Interviewer: The target is an ABATE domain-containing protein from Actinomycetes: MDDGAAMPAAARLIRDFVNTVEPQIDHETLTSADHLRDWFVERQLMPAGTQLGPADLDLAVTVREGLRAVLLGHAG

The starting nanobody, numbered sequentially along its chain, is: QVQLQESGGGLVQPGGSLRLSCAASGDISSIFALGWYRQSPGKQRELVATILPFLSGGHVYSVKGRFTISRENAKNAWYLQMNSLKPEDTGVYYCHALLLSGSESWGQGTQVTVSS

Designer: Every structure and binding outcome here is computed rather than measured.

Interviewer: Does the nanobody mutation E104W increase predicted binding, decrease it or leave it unchanged?

Designer: It decreases it. E104 in CDR3 rests against the target's A10, whereas the tryptophan variant has no reliable placement. The bulky ring may not fit beside that helix.

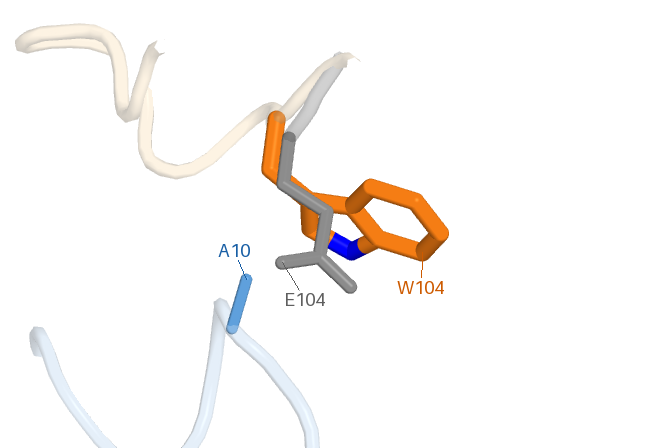
E104W is overlaid on the earlier pose near A10, with the old side chain gray, the new one orange and target residues blue. Only one of the repeated predictions is pictured each time, with dashes for its possible hydrogen bonds; the text follows the consensus of the predictions, so the two can differ.

Interviewer: Does L98Y, also in CDR3, make this a weaker binder in the prediction?

Designer: No, a stronger one. Leucine touches the target's A10, L13 and I14. Tyrosine keeps the first two and trades I14 for L45, while the binder's F32 gains contact with target L13. The longer aromatic side chain seems to bridge the helix and the L45 loop. This variant becomes the template.

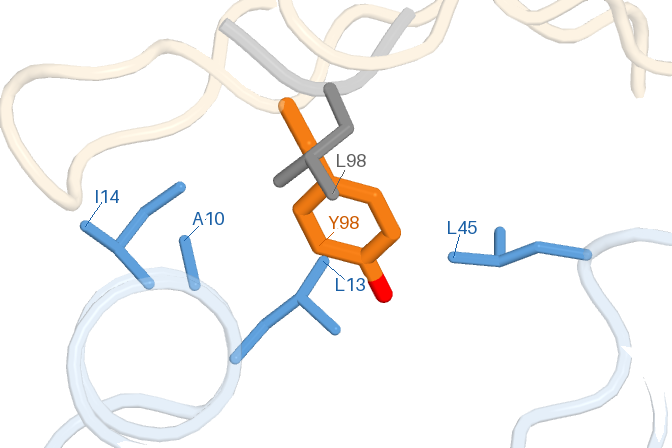
L98Y is shown with target residues A10, L13, I14 and L45.

Interviewer: Is L55I in CDR2 expected to engage the target more strongly?

Designer: No, less strongly. Leucine lies against the target's D56, but isoleucine meets its M46 instead. The binder also loses S56's hydrogen bond to target D56 and Y98's contact with target L45. Branching nearer the backbone may shift how the loop sits.

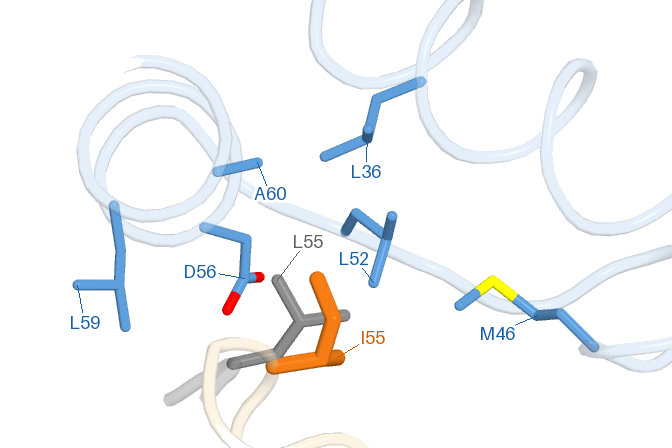
L55I is shown among target residues including M46, L52 and D56.

Interviewer: In the model, does L55S tighten or loosen the complex?

Designer: It loosens it. Leucine's contact with target D56 gives way to an uncertain docking. Small, polar serine probably cannot cover the same surface, so L55 stays.

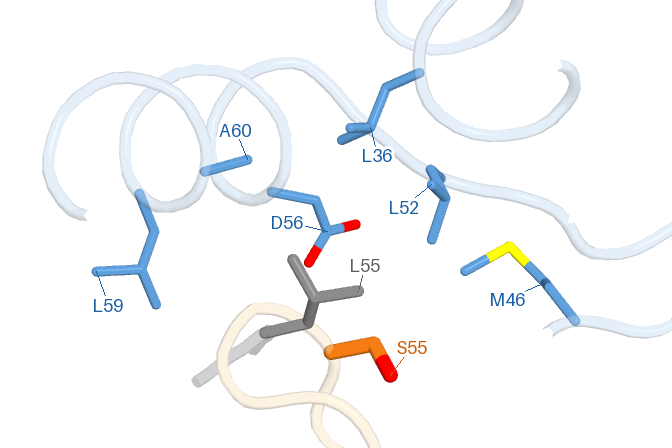
L55S is shown near target residues M46, L52 and D56.

Interviewer: How would you classify the predicted effect of L52G in the binder's CDR2?

Designer: Binding is greatly decreased. This leucine nestles against the target's F40 and M46, and with glycine the model cannot settle on a complex. Removing the side chain probably leaves a hydrophobic gap and makes the loop floppier.

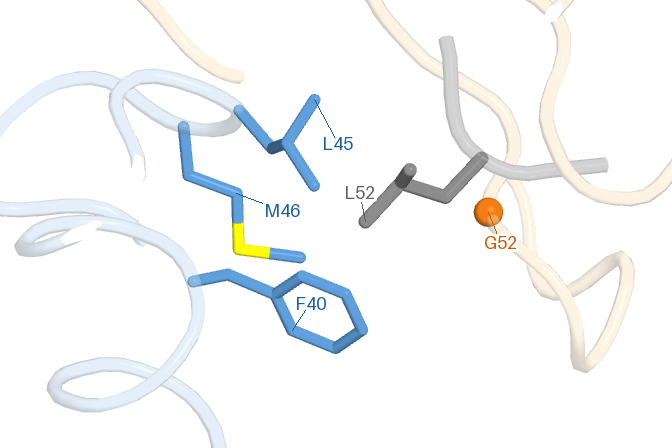
L52G is shown with target residues F40, L45 and M46.

Interviewer: Does Y98W weaken predicted binding?

Designer: Yes, by a lot. Tyrosine fits among the target's A10, L13 and L45, but tryptophan yields no dependable pose. Since tyrosine outdoes both leucine and tryptophan, I infer that the site has room for one ring but not a fused pair.

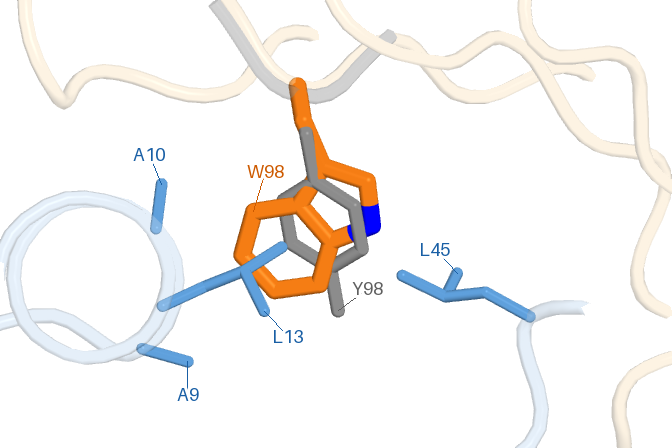
Y98W is shown with target residues A9, A10, L13 and L45.

Interviewer: Will F32Y, L55V and L100E together give stronger modelled engagement?

Designer: No, far weaker. In the template, F32 of CDR1 touches the target's L13, I14, F17 and F40, L55 meets its D56, and L100 of CDR3 meets its L67. The variant has no convincing placement. A hydroxyl and a charge facing hydrophobic surfaces could both be costly, as could the shorter valine, but their effects can't be separated.

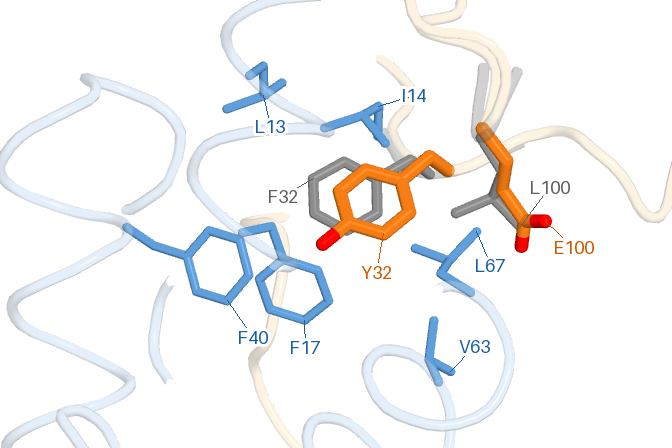
F32Y and L100E are overlaid on the earlier pose, with target residues including I14, F17, F40 and L67.

Interviewer: Does G57T in CDR2 tighten or loosen the computed complex?

Designer: It tightens it. Neither glycine nor threonine holds a steady contact with the target here, so contacts don't explain the gain. Threonine might restrict a flexible loop. T57 joins the template.

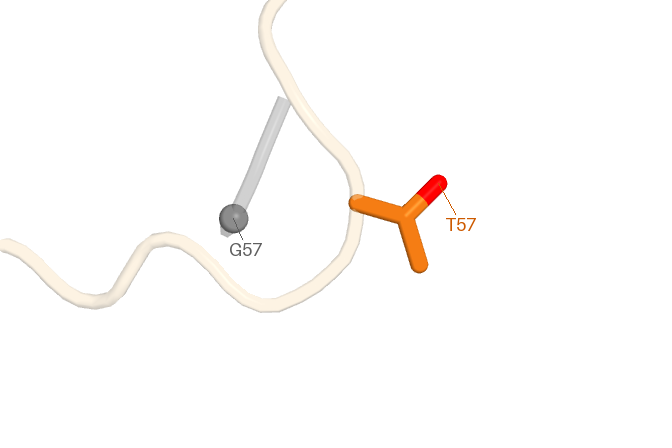
G57T is shown, with no target residue close enough to draw.

Interviewer: What is the predicted effect of combining the binder mutations L52K, F54G and S56N?

Designer: A large decrease in binding. The template's L52 touches target F40, F54 covers target A60 and V63, and S56 hydrogen-bonds to target D56. With all three replaced, the docking becomes unreliable. Losing two hydrophobic side chains is a plausible cause, though no single mutation can be blamed.

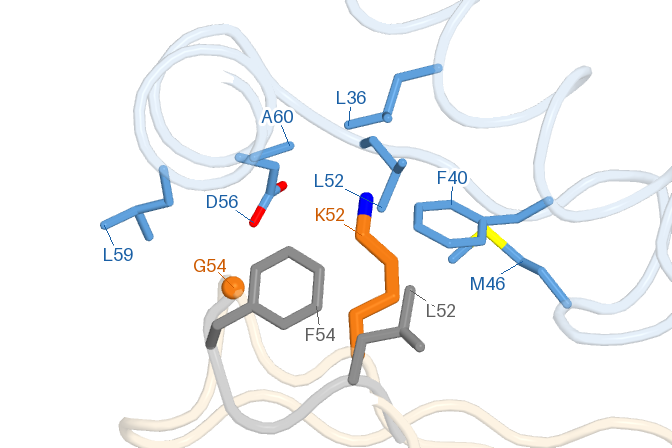
L52K and F54G are overlaid on the earlier pose, with target residues including F40, D56 and A60.

Interviewer: Do L34I, T50Y and S56K together make the nanobody a weaker predicted binder?

Designer: No, a much stronger one. Position 34 in CDR1 has no steady target contact before or after. In CDR2, Y50 touches target L45 as threonine did, and K56 keeps the backbone hydrogen bond to target D56 while giving up serine's other one.

Around them, T57 now hydrogen-bonds to target D56 through both backbone and side chain, and L55 gains target L52. The binder's H59 loses target L52, and its Y61 loses target M46. CDR2 appears to reseat around the aspartate, but the credit belongs to the set. All three mutations enter the template.

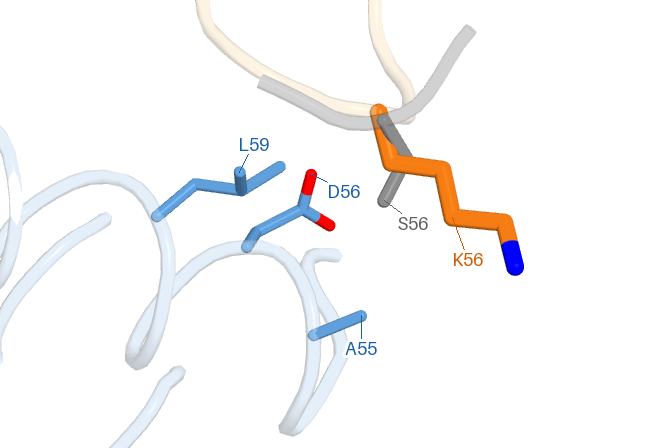
S56K is shown with target residues A55, D56 and L59.

Interviewer: Should F54D let the binder engage more strongly, according to the model?

Designer: No, much less strongly. The phenylalanine lies on the target's helical A60 and V63, while the aspartate variant finds no trustworthy pose. A small, charged group is probably a poor partner for that nonpolar patch.

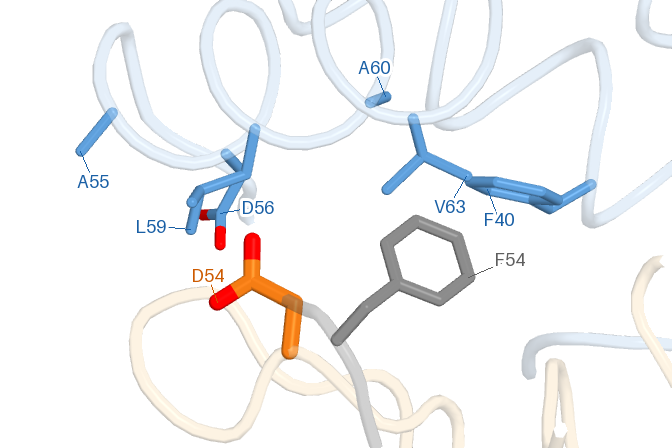
F54D is overlaid on the earlier pose, with target residues including D56, A60 and V63.

Interviewer: Does the reversion T57G tighten or loosen the modelled complex?

Designer: It loosens it sharply. In this template, threonine both leans on target D56 and hydrogen-bonds to it, and glycine leaves the placement uncertain. It removes the hydroxyl and frees the backbone, and both may matter, since threonine helps even in the earlier template where it lacks steady contacts.

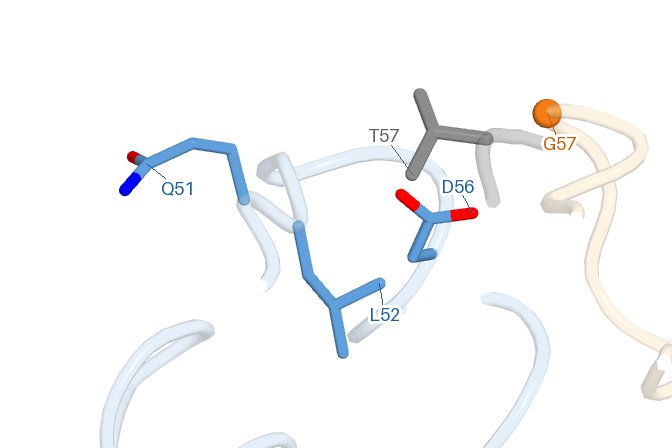
T57G is shown with target residues Q51, L52 and D56.

Interviewer: How do you classify predicted binding with F32I?

Designer: Greatly decreased. F32 now spans the target's L13, I14 and F17, whereas isoleucine gives no credible complex. Hydrophobicity alone seems insufficient, and the flat ring may be needed to reach all three.

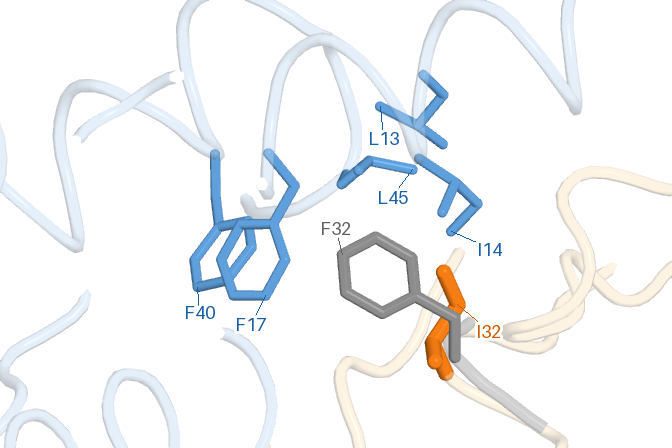
F32I is overlaid on the earlier pose, with target residues including L13, I14 and F17.

Interviewer: Is the binder expected to be weaker with L52F?

Designer: Yes, much weaker. Leucine touches target F40, and phenylalanine keeps that contact while adding target L45 and M46, so the contacts alone don't explain the drop. The ring may crowd the site. Given the glycine result, leucine looks like the best size tried.

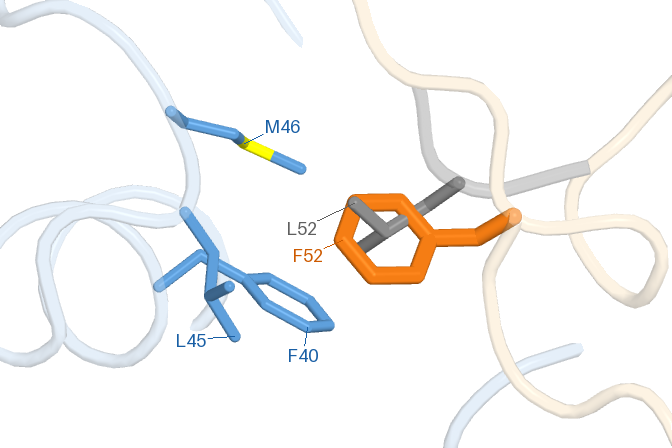
L52F is shown with target residues F40, L45 and M46.

Interviewer: On the current template, will L55I give stronger predicted engagement?

Designer: No, far weaker. L55 now contacts both L52 and D56 of the target, and the isoleucine variant cannot be placed with confidence. Its failure on two templates suggests that leucine's shape matters, since the two side chains are the same size.

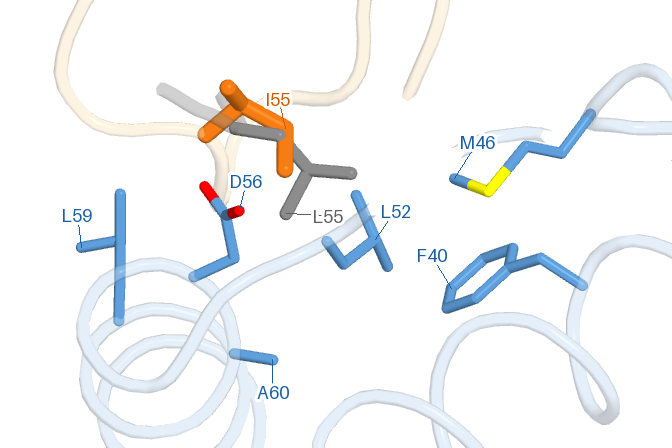
L55I is shown among target residues including F40, L52 and D56.

Interviewer: Do F54G, T57A and Y98L together tighten or loosen the predicted complex?

Designer: They loosen it greatly, leaving no settled pose. They remove the ring lying on target A60 and V63, the hydroxyl bonded to target D56, and the tyrosine linking target A10, L13 and L45. Each could contribute, but their shares are unknown.

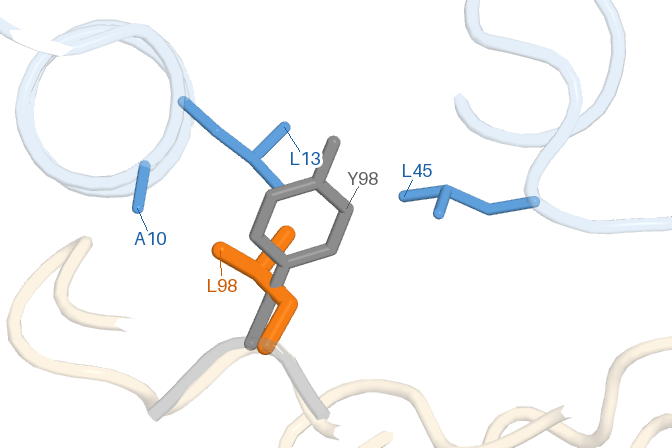
Y98L is overlaid on the earlier pose with target residues A10, L13 and L45.

Interviewer: Which design is best overall?

Designer: The template carrying L34I, T50Y, S56K, G57T and L98Y. It has a confidently modelled interface and is predicted to bind far better than the start. Its sequence is: QVQLQESGGGLVQPGGSLRLSCAASGDISSIFAIGWYRQSPGKQRELVAYILPFLKTGHVYSVKGRFTISRENAKNAWYLQMNSLKPEDTGVYYCHAYLLSGSESWGQGTQVTVSS

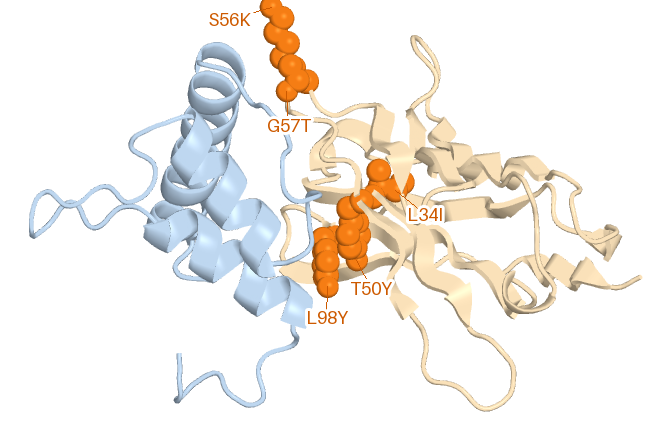
The final complex shows the target in pale blue, the binder in pale orange and side chains that differ from the start as orange spheres.

Interviewer: What does this target want from a binder?

Designer: The predictions favor closely fitted hydrophobic side chains, with hydrogen bonds focused on one aspartate. They favor phenylalanine at binder position 32 against target L13, I14 and F17, and tyrosine at 98 reaching target A10, L13 and L45. In CDR2, they favor leucine at 52 against target F40, phenylalanine at 54 over target A60 and V63, and leucine at 55 beside target L52 and D56. Threonine at 57 and the backbone at 56 supply the hydrogen bonds to target D56.

I34, Y50 and K56 are supported only as a group. L100 against target L67 and G102's backbone bond to target A11 persist, though neither is tested alone.

The predictions argue against tryptophan at 98 or 104, isoleucine at 32, aspartate at 54, glycine at 57, and shrinking or reshaping the leucines at 52 and 55. Extra bulk or extra contacts do not guarantee a better modelled fit.